# A nanobody against a putative pterin-4-alpha-carbinolamine dehydratase

The target was a putative pterin-4-alpha-carbinolamine dehydratase from Streptomycetaceae, possibly a single domain of the full protein.

Target sequence: MNVMSEREIDEHLAGLPHWTRDGDTITRLVTPIRYHAGVALIVHVADLSRLTHHHADINLSFDGVRFTLTTHDAGGVLTDADFLLAERIDQVVTGHSAAWDIAALN

Starting nanobody: QVQLVEYGGGSVQAGGYLRLSCVASGSDTNFFFSGWYRQAPGKERELVASIFSLGSTNYADSVKGRFTISRDNAKNTVYLQMNSLKPEDTAVYYCAAKPILEPGSRYWGQGTQVTVSS

Structure prediction before any mutation:
Amino acid sequence: MNVMSEREIDEHLAGLPHWTRDGDTITRLVTPIRYHAGVALIVHVADLSRLTHHHADINLSFDGVRFTLTTHDAGGVLTDADFLLAERIDQVVTGHSAAWDIAALN
Amino acid sequence: QVQLVEYGGGSVQAGGYLRLSCVASGSDTNFFFSGWYRQAPGKERELVASIFSLGSTNYADSVKGRFTISRDNAKNTVYLQMNSLKPEDTAVYYCAAKPILEPGSRYWGQGTQVTVSS
Repeated sequence: MNVMSEREIDEHLAGLPHWTRDGDTITRLVTPIRYHAGVALIVHVADLSRLTHHHADINLSFDGVRFTLTTHDAGGVLTDADFLLAERIDQVVTGHSAAWDIAALN
Repeated sequence: QVQLVEYGGGSVQAGGYLRLSCVASGSDTNFFFSGWYRQAPGKERELVASIFSLGSTNYADSVKGRFTISRDNAKNTVYLQMNSLKPEDTAVYYCAAKPILEPGSRYWGQGTQVTVSS
């Protein structure tokens, strides 16, 4: 894996406005979202992670669904894999938001 | 392997415009990140504009409102429309791209000169 410079991390993060950096991680909290919709989102992201061979730490709570990305195999630092997955998670969230607007009627 | 070739550089007067093209060819032209960088003599290479595969863009403050990055996937081409050019935009412009199937890899073009005269 190529080591990302601080400048390169900043450049990539600037193009992903839903994601916030905390040290060697980037995080997105998807909120508001109903608990069952959060479970559906997690299942979709888990399948995406299987296909791309990179996984997020995922937390589901009343606050919403929190995705936290870092590359454990590289010593717990940010890599291209984290930003690729972040963009893909954004795509999934957008798709669920559109579909779930219909389902939000319960 | 991927090759990137820049087109569209040249000399223009201040206030003019240019459109750069970055044409990709090779085994994998599906990029999650594409960017235009520039390097003026004696300066470090800097990111000017970037576009992610889903269309999210970002611009350096010095070019916001003047430059626009766009992509045509059918032509495997990324564009940089440069309007209201200033002498400080003079640099060699490089395109770069990161393939989806090769995380950690980044390919560069050879660069194209842009010269803006007073």

The site was mainly helical. One stretch of the target ran from Arg7 to Gly15 and included Glu8, Glu11 and His12; another ran from Asp80 to Gln91 and included Phe83, Leu84 and Glu87. Numbering is sequential along each chain, with no antibody scheme applied.

Nothing was tested at the bench: all structures and effects on binding were computed. Each round was compared with the parent sequence, the best design up to that point.

## The edges of CDR3 and CDR2

In round 1, G104R was predicted to destabilize the complex severely. The backbone of CDR3 Gly104 had hydrogen-bonded to target Asn2 and Asp80, whereas the mutant could not be placed reliably. Such a close backbone approach may leave no room for a long side chain.

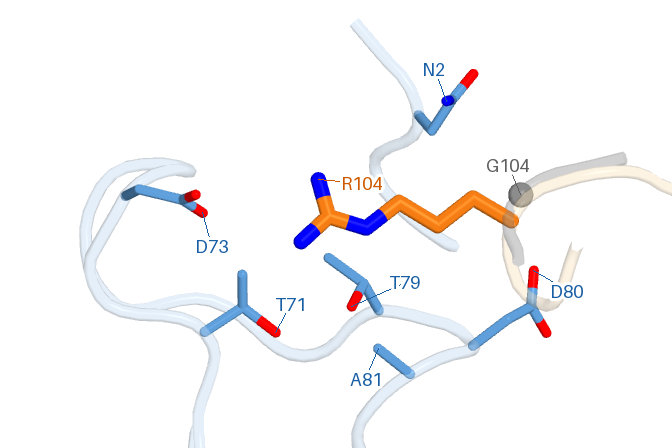
G104R near target Asn2 and Asp80, with the old side chain gray, the new one orange and target residues blue. Dashes in these pictures mark polar contacts in a single prediction; the text follows the consensus of the predictions, so the two can differ.

Round 2 brought L54G, which was predicted to stabilize the complex and entered the parent sequence. CDR2 Leu54 had rested against target Glu87 and Gln91. Glycine gave up that packing, and neighboring Ser53 lost its backbone hydrogen bond to Glu87, but the one from position 54 remained. Perhaps a greasy side chain was ill suited to this polar patch.

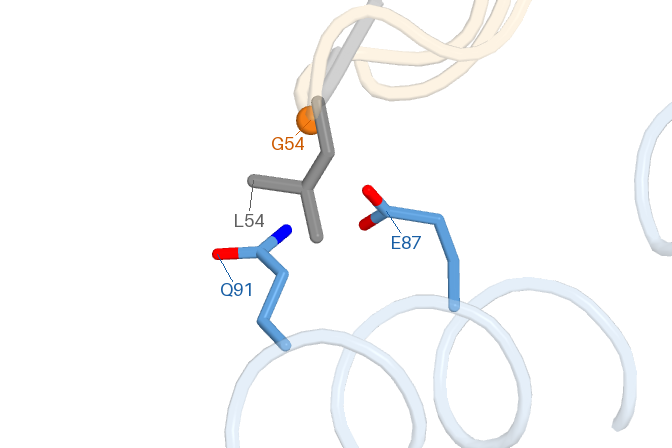
L54G beside target Glu87 and Gln91.

## The surface around target His12

Destabilization was predicted for F52Y in round 3. CDR2 Phe52 had lain against target His12, Gly15, Leu16 and Glu87. Tyrosine replaced the His12 packing with hydrogen bonds to that residue, including its backbone. A hydroxyl must shed water to enter an interface, and in this parent the new bonds may not have repaid the cost.

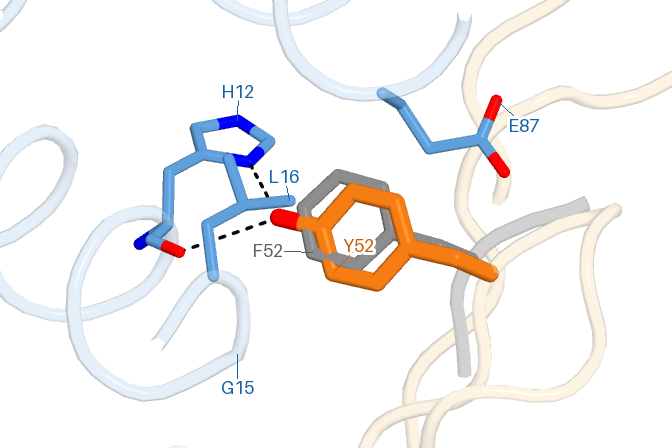
F52Y among target His12, Gly15, Leu16 and Glu87.

Round 4 paired F32Q/I100W and was predicted to destabilize the complex greatly. CDR1 Phe32 had covered target Asp80 and Leu84, with CDR3 Ile100 also against Leu84. No trustworthy binding mode emerged, and either the missing ring or the bulky tryptophan could have been responsible.

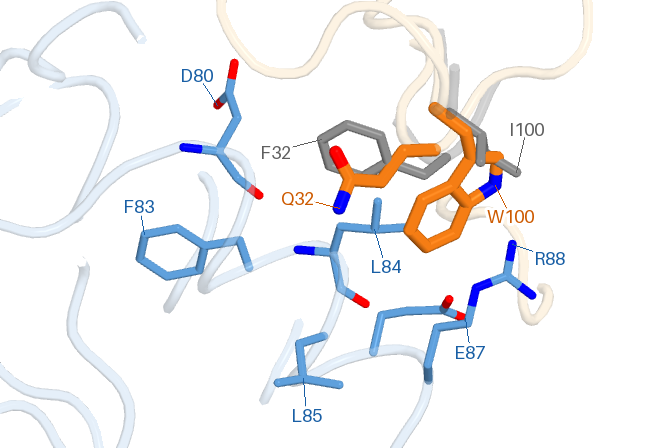
F32Q/I100W laid onto the earlier pose, near target Asp80, Phe83 and Leu84.

F33L/F52Y/N58V, in round 5, was also expected to destabilize the complex. In CDR1, Leu33 only grazed target His12, where Phe33 had packed. Tyr52 again hydrogen-bonded to His12, and Val58 met target Ala14 as Asn58 had. Although Phe32 gained contact with His12, hydrogen bonds disappeared between binder Tyr37, Arg45 and Lys98 and target Glu11, Arg7 and His12, respectively. No single mutation could be blamed.

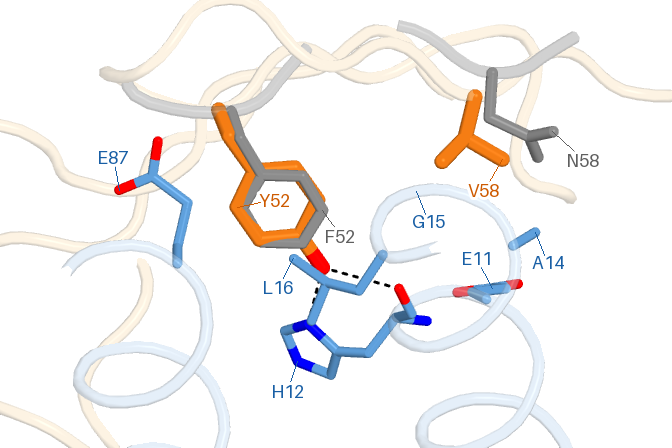
F52Y and N58V near target His12, Ala14, Gly15 and Glu87.

With F33Y in round 6, predicted stability was essentially unchanged, and the parent stayed. Tyrosine lay against target His12 as phenylalanine had, though binder Lys98 stopped packing there. The ring apparently did the work, with the hydroxyl adding little.

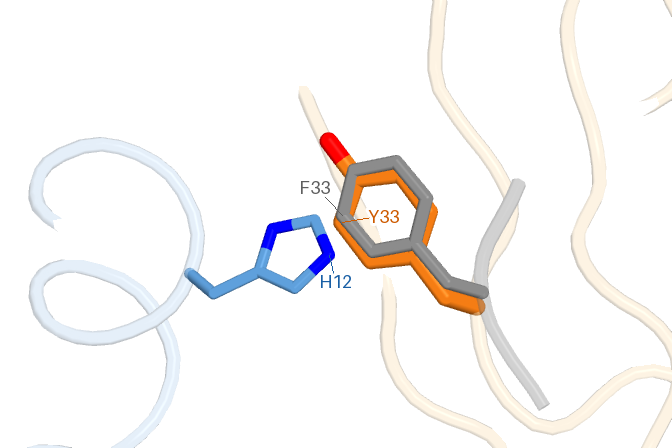
F33Y beside target His12.

Round 7's F33E was predicted to cause a large destabilization. The ring against target His12 was gone, and the model found no dependable pose. A carboxylate probably made a poor substitute on a face already carrying acidic Glu8 and Glu11.

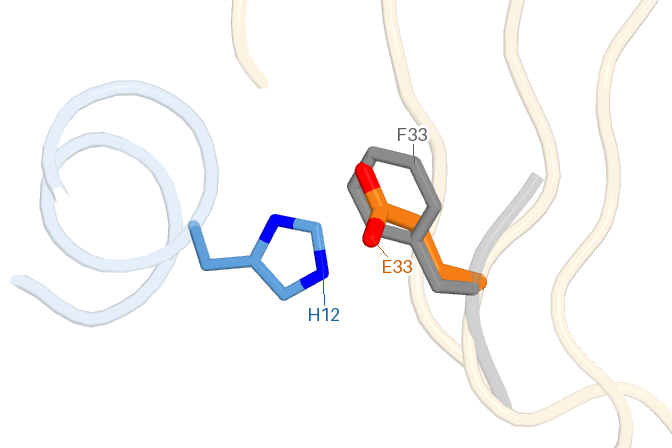
F33E laid onto the earlier pose, beside target His12.

## Along the helix from target Asp80 to Gln91

In round 8, the model predicted that G54Y would destabilize the complex. Tyrosine kept glycine's backbone bond to target Glu87, packed against Glu87, Arg88 and Gln91, and hydrogen-bonded to Arg88. Other contacts appeared too, including a salt bridge from binder Arg106 to target Glu11. These gains did not explain the result. Since glycine outperformed both leucine and tyrosine, its small size or backbone freedom may have mattered more.

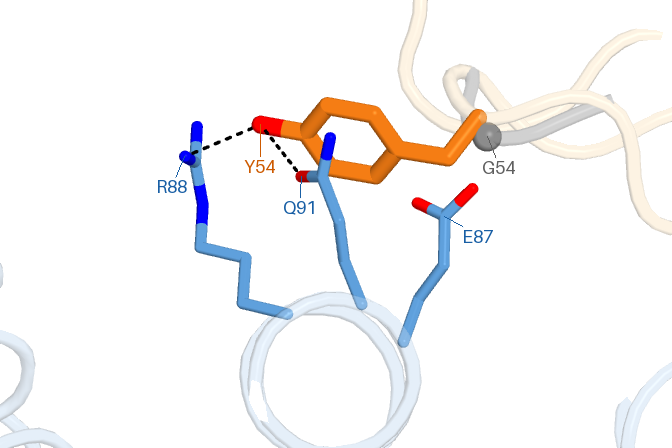
G54Y beside target Glu87, Arg88 and Gln91.

F32Y followed in round 9, was predicted to stabilize the complex, and was carried forward. Tyrosine retained phenylalanine's packing on target Asp80 and Leu84, extended it to His12 and Phe83, and hydrogen-bonded to His12 and Asp80. It probably suited this mixed surface because the ring covered nonpolar atoms while the hydroxyl found polar partners on both helical stretches.

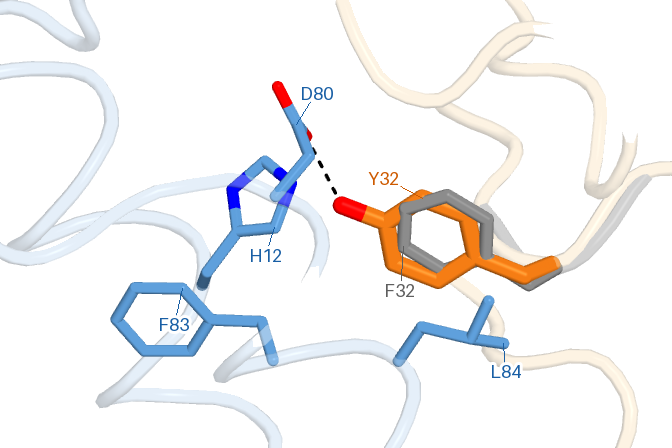
F32Y among target His12, Asp80, Phe83 and Leu84.

## The CDR loops across both helical stretches

Round 10 combined F33Y/F52Y, with no appreciable change in predicted stability, so neither was kept. Tyr33 preserved the packing on target His12, while Tyr52 traded its own for a hydrogen bond to the His12 backbone. The earlier penalty for F52Y was not evident, suggesting that its effect depended on its neighbors.

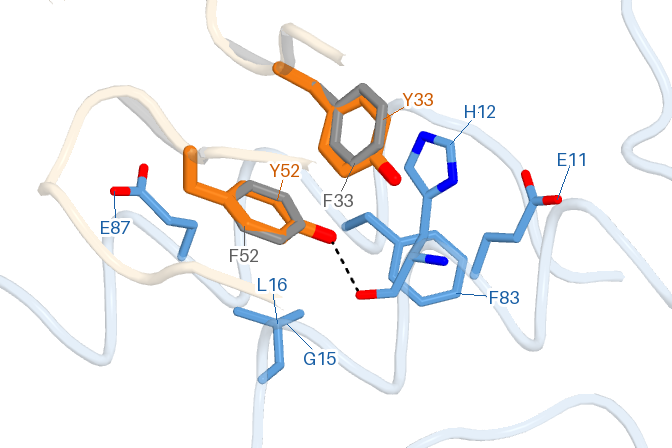
F33Y/F52Y near target His12, Gly15, Leu16 and Glu87.

For S53T/S105W in round 11, the prediction was strong destabilization. Binder Ser53 had hydrogen-bonded to target Glu87, but threonine merely brushed Glu87 and Gln91. Position 105 scarcely reached target Asn2 as either serine or tryptophan. The lost bond may have contributed, though the contacts did not account for so large a drop.

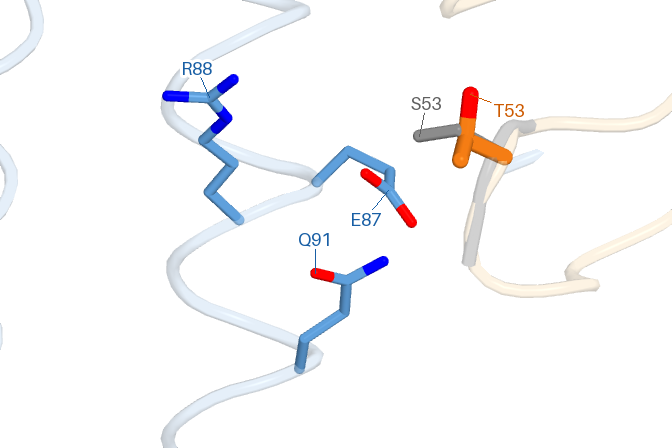
S53T near target Glu87, Arg88 and Gln91.

G54Y/R106G was predicted to destabilize the complex sharply in round 12. In the parent, Gly54 had bonded to target Glu87 through its backbone, and CDR3 Arg106 had packed and formed a salt bridge with target Glu8. The mutant's placement was uncertain. G54Y alone had been less damaging in an earlier parent, hinting that the arginine mattered, though its removal was never tested separately.

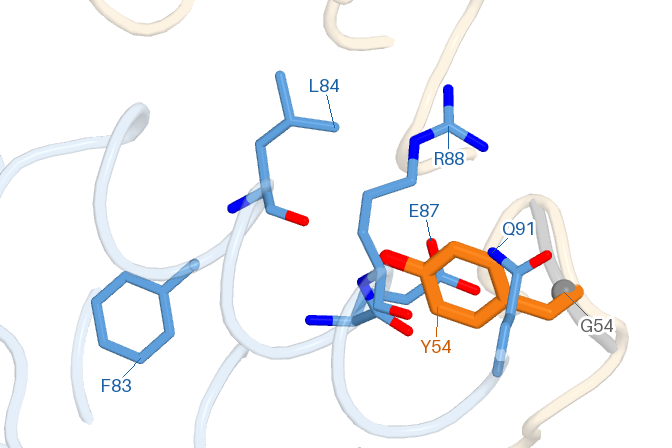
G54Y laid onto the earlier pose, near target Glu87, Arg88 and Gln91.

Stabilization was predicted in round 13 for F52Y/N58Y/I100L, and all three joined the parent sequence. Tyr52 again swapped His12 packing for a bond to that target residue's backbone, and also reached Phe83. Tyr58 and Leu100 kept their predecessors' contacts with target Ala14 and Leu84. Target Glu87 lost its bond to Ser53 but gained hydrogen bonds from the backbones of Gly55 and Ser56 and the Ser56 side chain. CDR2 may have cradled the carboxylate better, but the credit belonged to the combination.

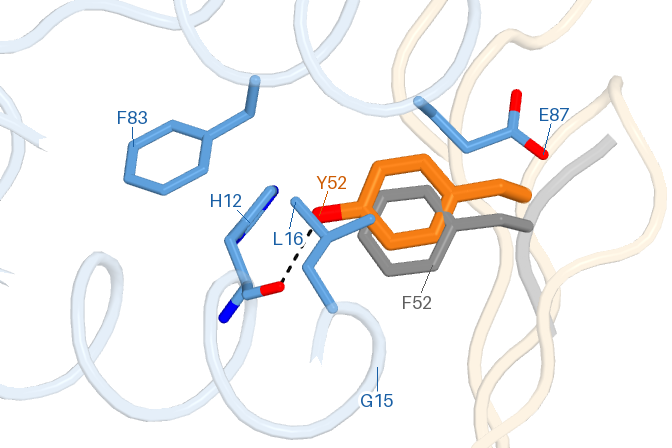
F52Y among target His12, Gly15, Leu16, Phe83 and Glu87.

Round 14 introduced F33W/S53M, which was predicted to stabilize the complex and became the new parent. Trp33 packed against target His12 as Phe33 had. Ser53, by then hydrogen-bonded to target Arg88, gave way to a methionine that only skimmed Leu84, Glu87 and Arg88, and binder Tyr32 lost contact with Phe83. The broader ring might have covered His12 better, but neither mutation was isolated and the contacts showed no clear gain.

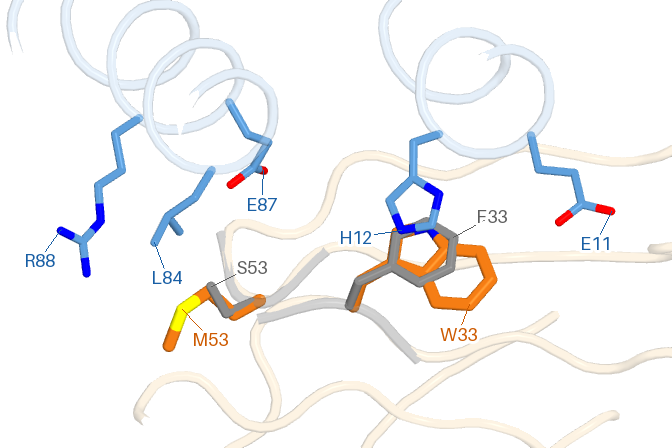
F33W/S53M near target His12, Leu84, Glu87 and Arg88.

A large destabilization was predicted for Y52P in round 15. Proline kept only the packing on target Glu87, giving up tyrosine's contacts with His12, Gly15, Leu16 and Phe83. The backbone bonds from binder Gly54, Gly55 and Ser56 to Glu87 vanished too, despite new contacts from Tyr32 and Met53. Proline probably both left a gap and distorted CDR2.

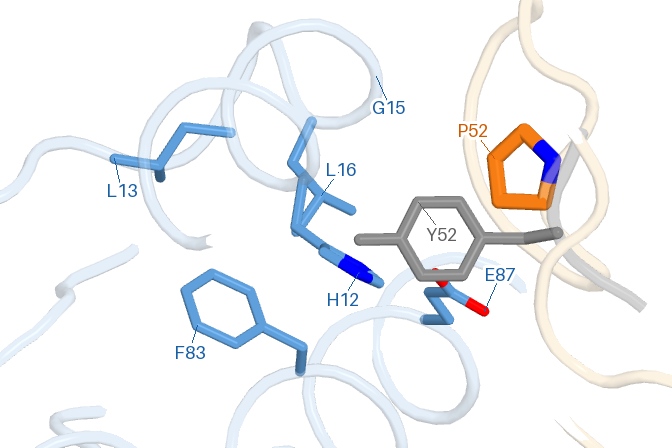
Y52P near target His12, Gly15, Leu16, Phe83 and Glu87.

In round 16, Y32L/Y58K was predicted to destabilize the complex heavily. Tyr32 had hydrogen-bonded to target His12 and Asp80, and Tyr58 had rested on Ala14; without them, no credible pose was found. Leucine lacks both the aromatic ring and the hydroxyl, a plausible cause, although the lysine could also have contributed.

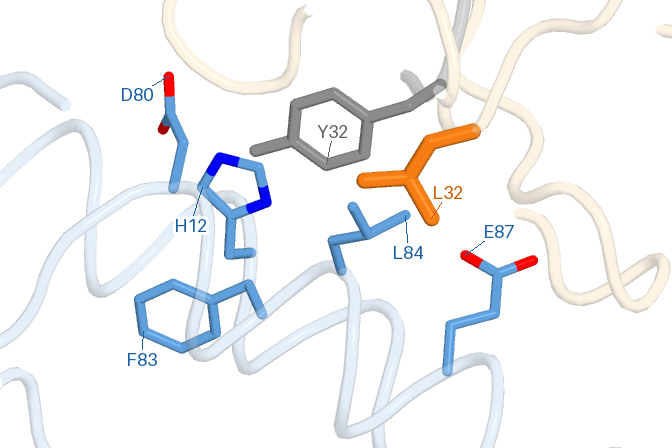
Y32L near target His12, Asp80 and Leu84.

## The whole interface

The best design came from round 14 and carried F32Y/F33W/F52Y/S53M/L54G/N58Y/I100L. It was predicted to form a far more stable complex than the starting nanobody, with a confidently modelled interface.

Final nanobody: QVQLVEYGGGSVQAGGYLRLSCVASGSDTNFYWSGWYRQAPGKERELVASIYMGGSTYYADSVKGRFTISRDNAKNTVYLQMNSLKPEDTAVYYCAAKPLLEPGSRYWGQGTQVTVSS

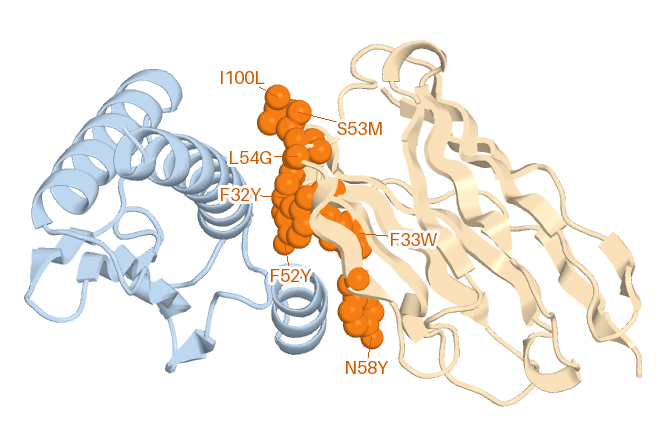
The final complex, with the target pale blue, the binder pale orange and side chains that differ from the start as orange spheres.

The predictions favored aromatic side chains around target His12: tyrosine at binder position 32, which also bonded to Asp80, and rings at 33 and 52. Tyrosine at 52 appeared in an improved design only alongside Tyr58, against target Ala14, and Leu100, against Leu84. Target Glu87 was held by the CDR2 backbone from 54 to 56, with glycine preferred at 54.

Basic residues complemented the acidic surface, with binder Lys98 pairing with target Glu8 and Asp80, and Arg106 with Glu8 and Glu11. Framework Tyr37 and Leu47 met target Glu11, and the Arg45 backbone bonded to Arg7, though these positions and Lys98 were never varied. The predictions argued against glutamate at 33, proline at 52, bulk at 54 and arginine at 104. Less directly, they also discouraged removing the ring at 32 or the charge at 106.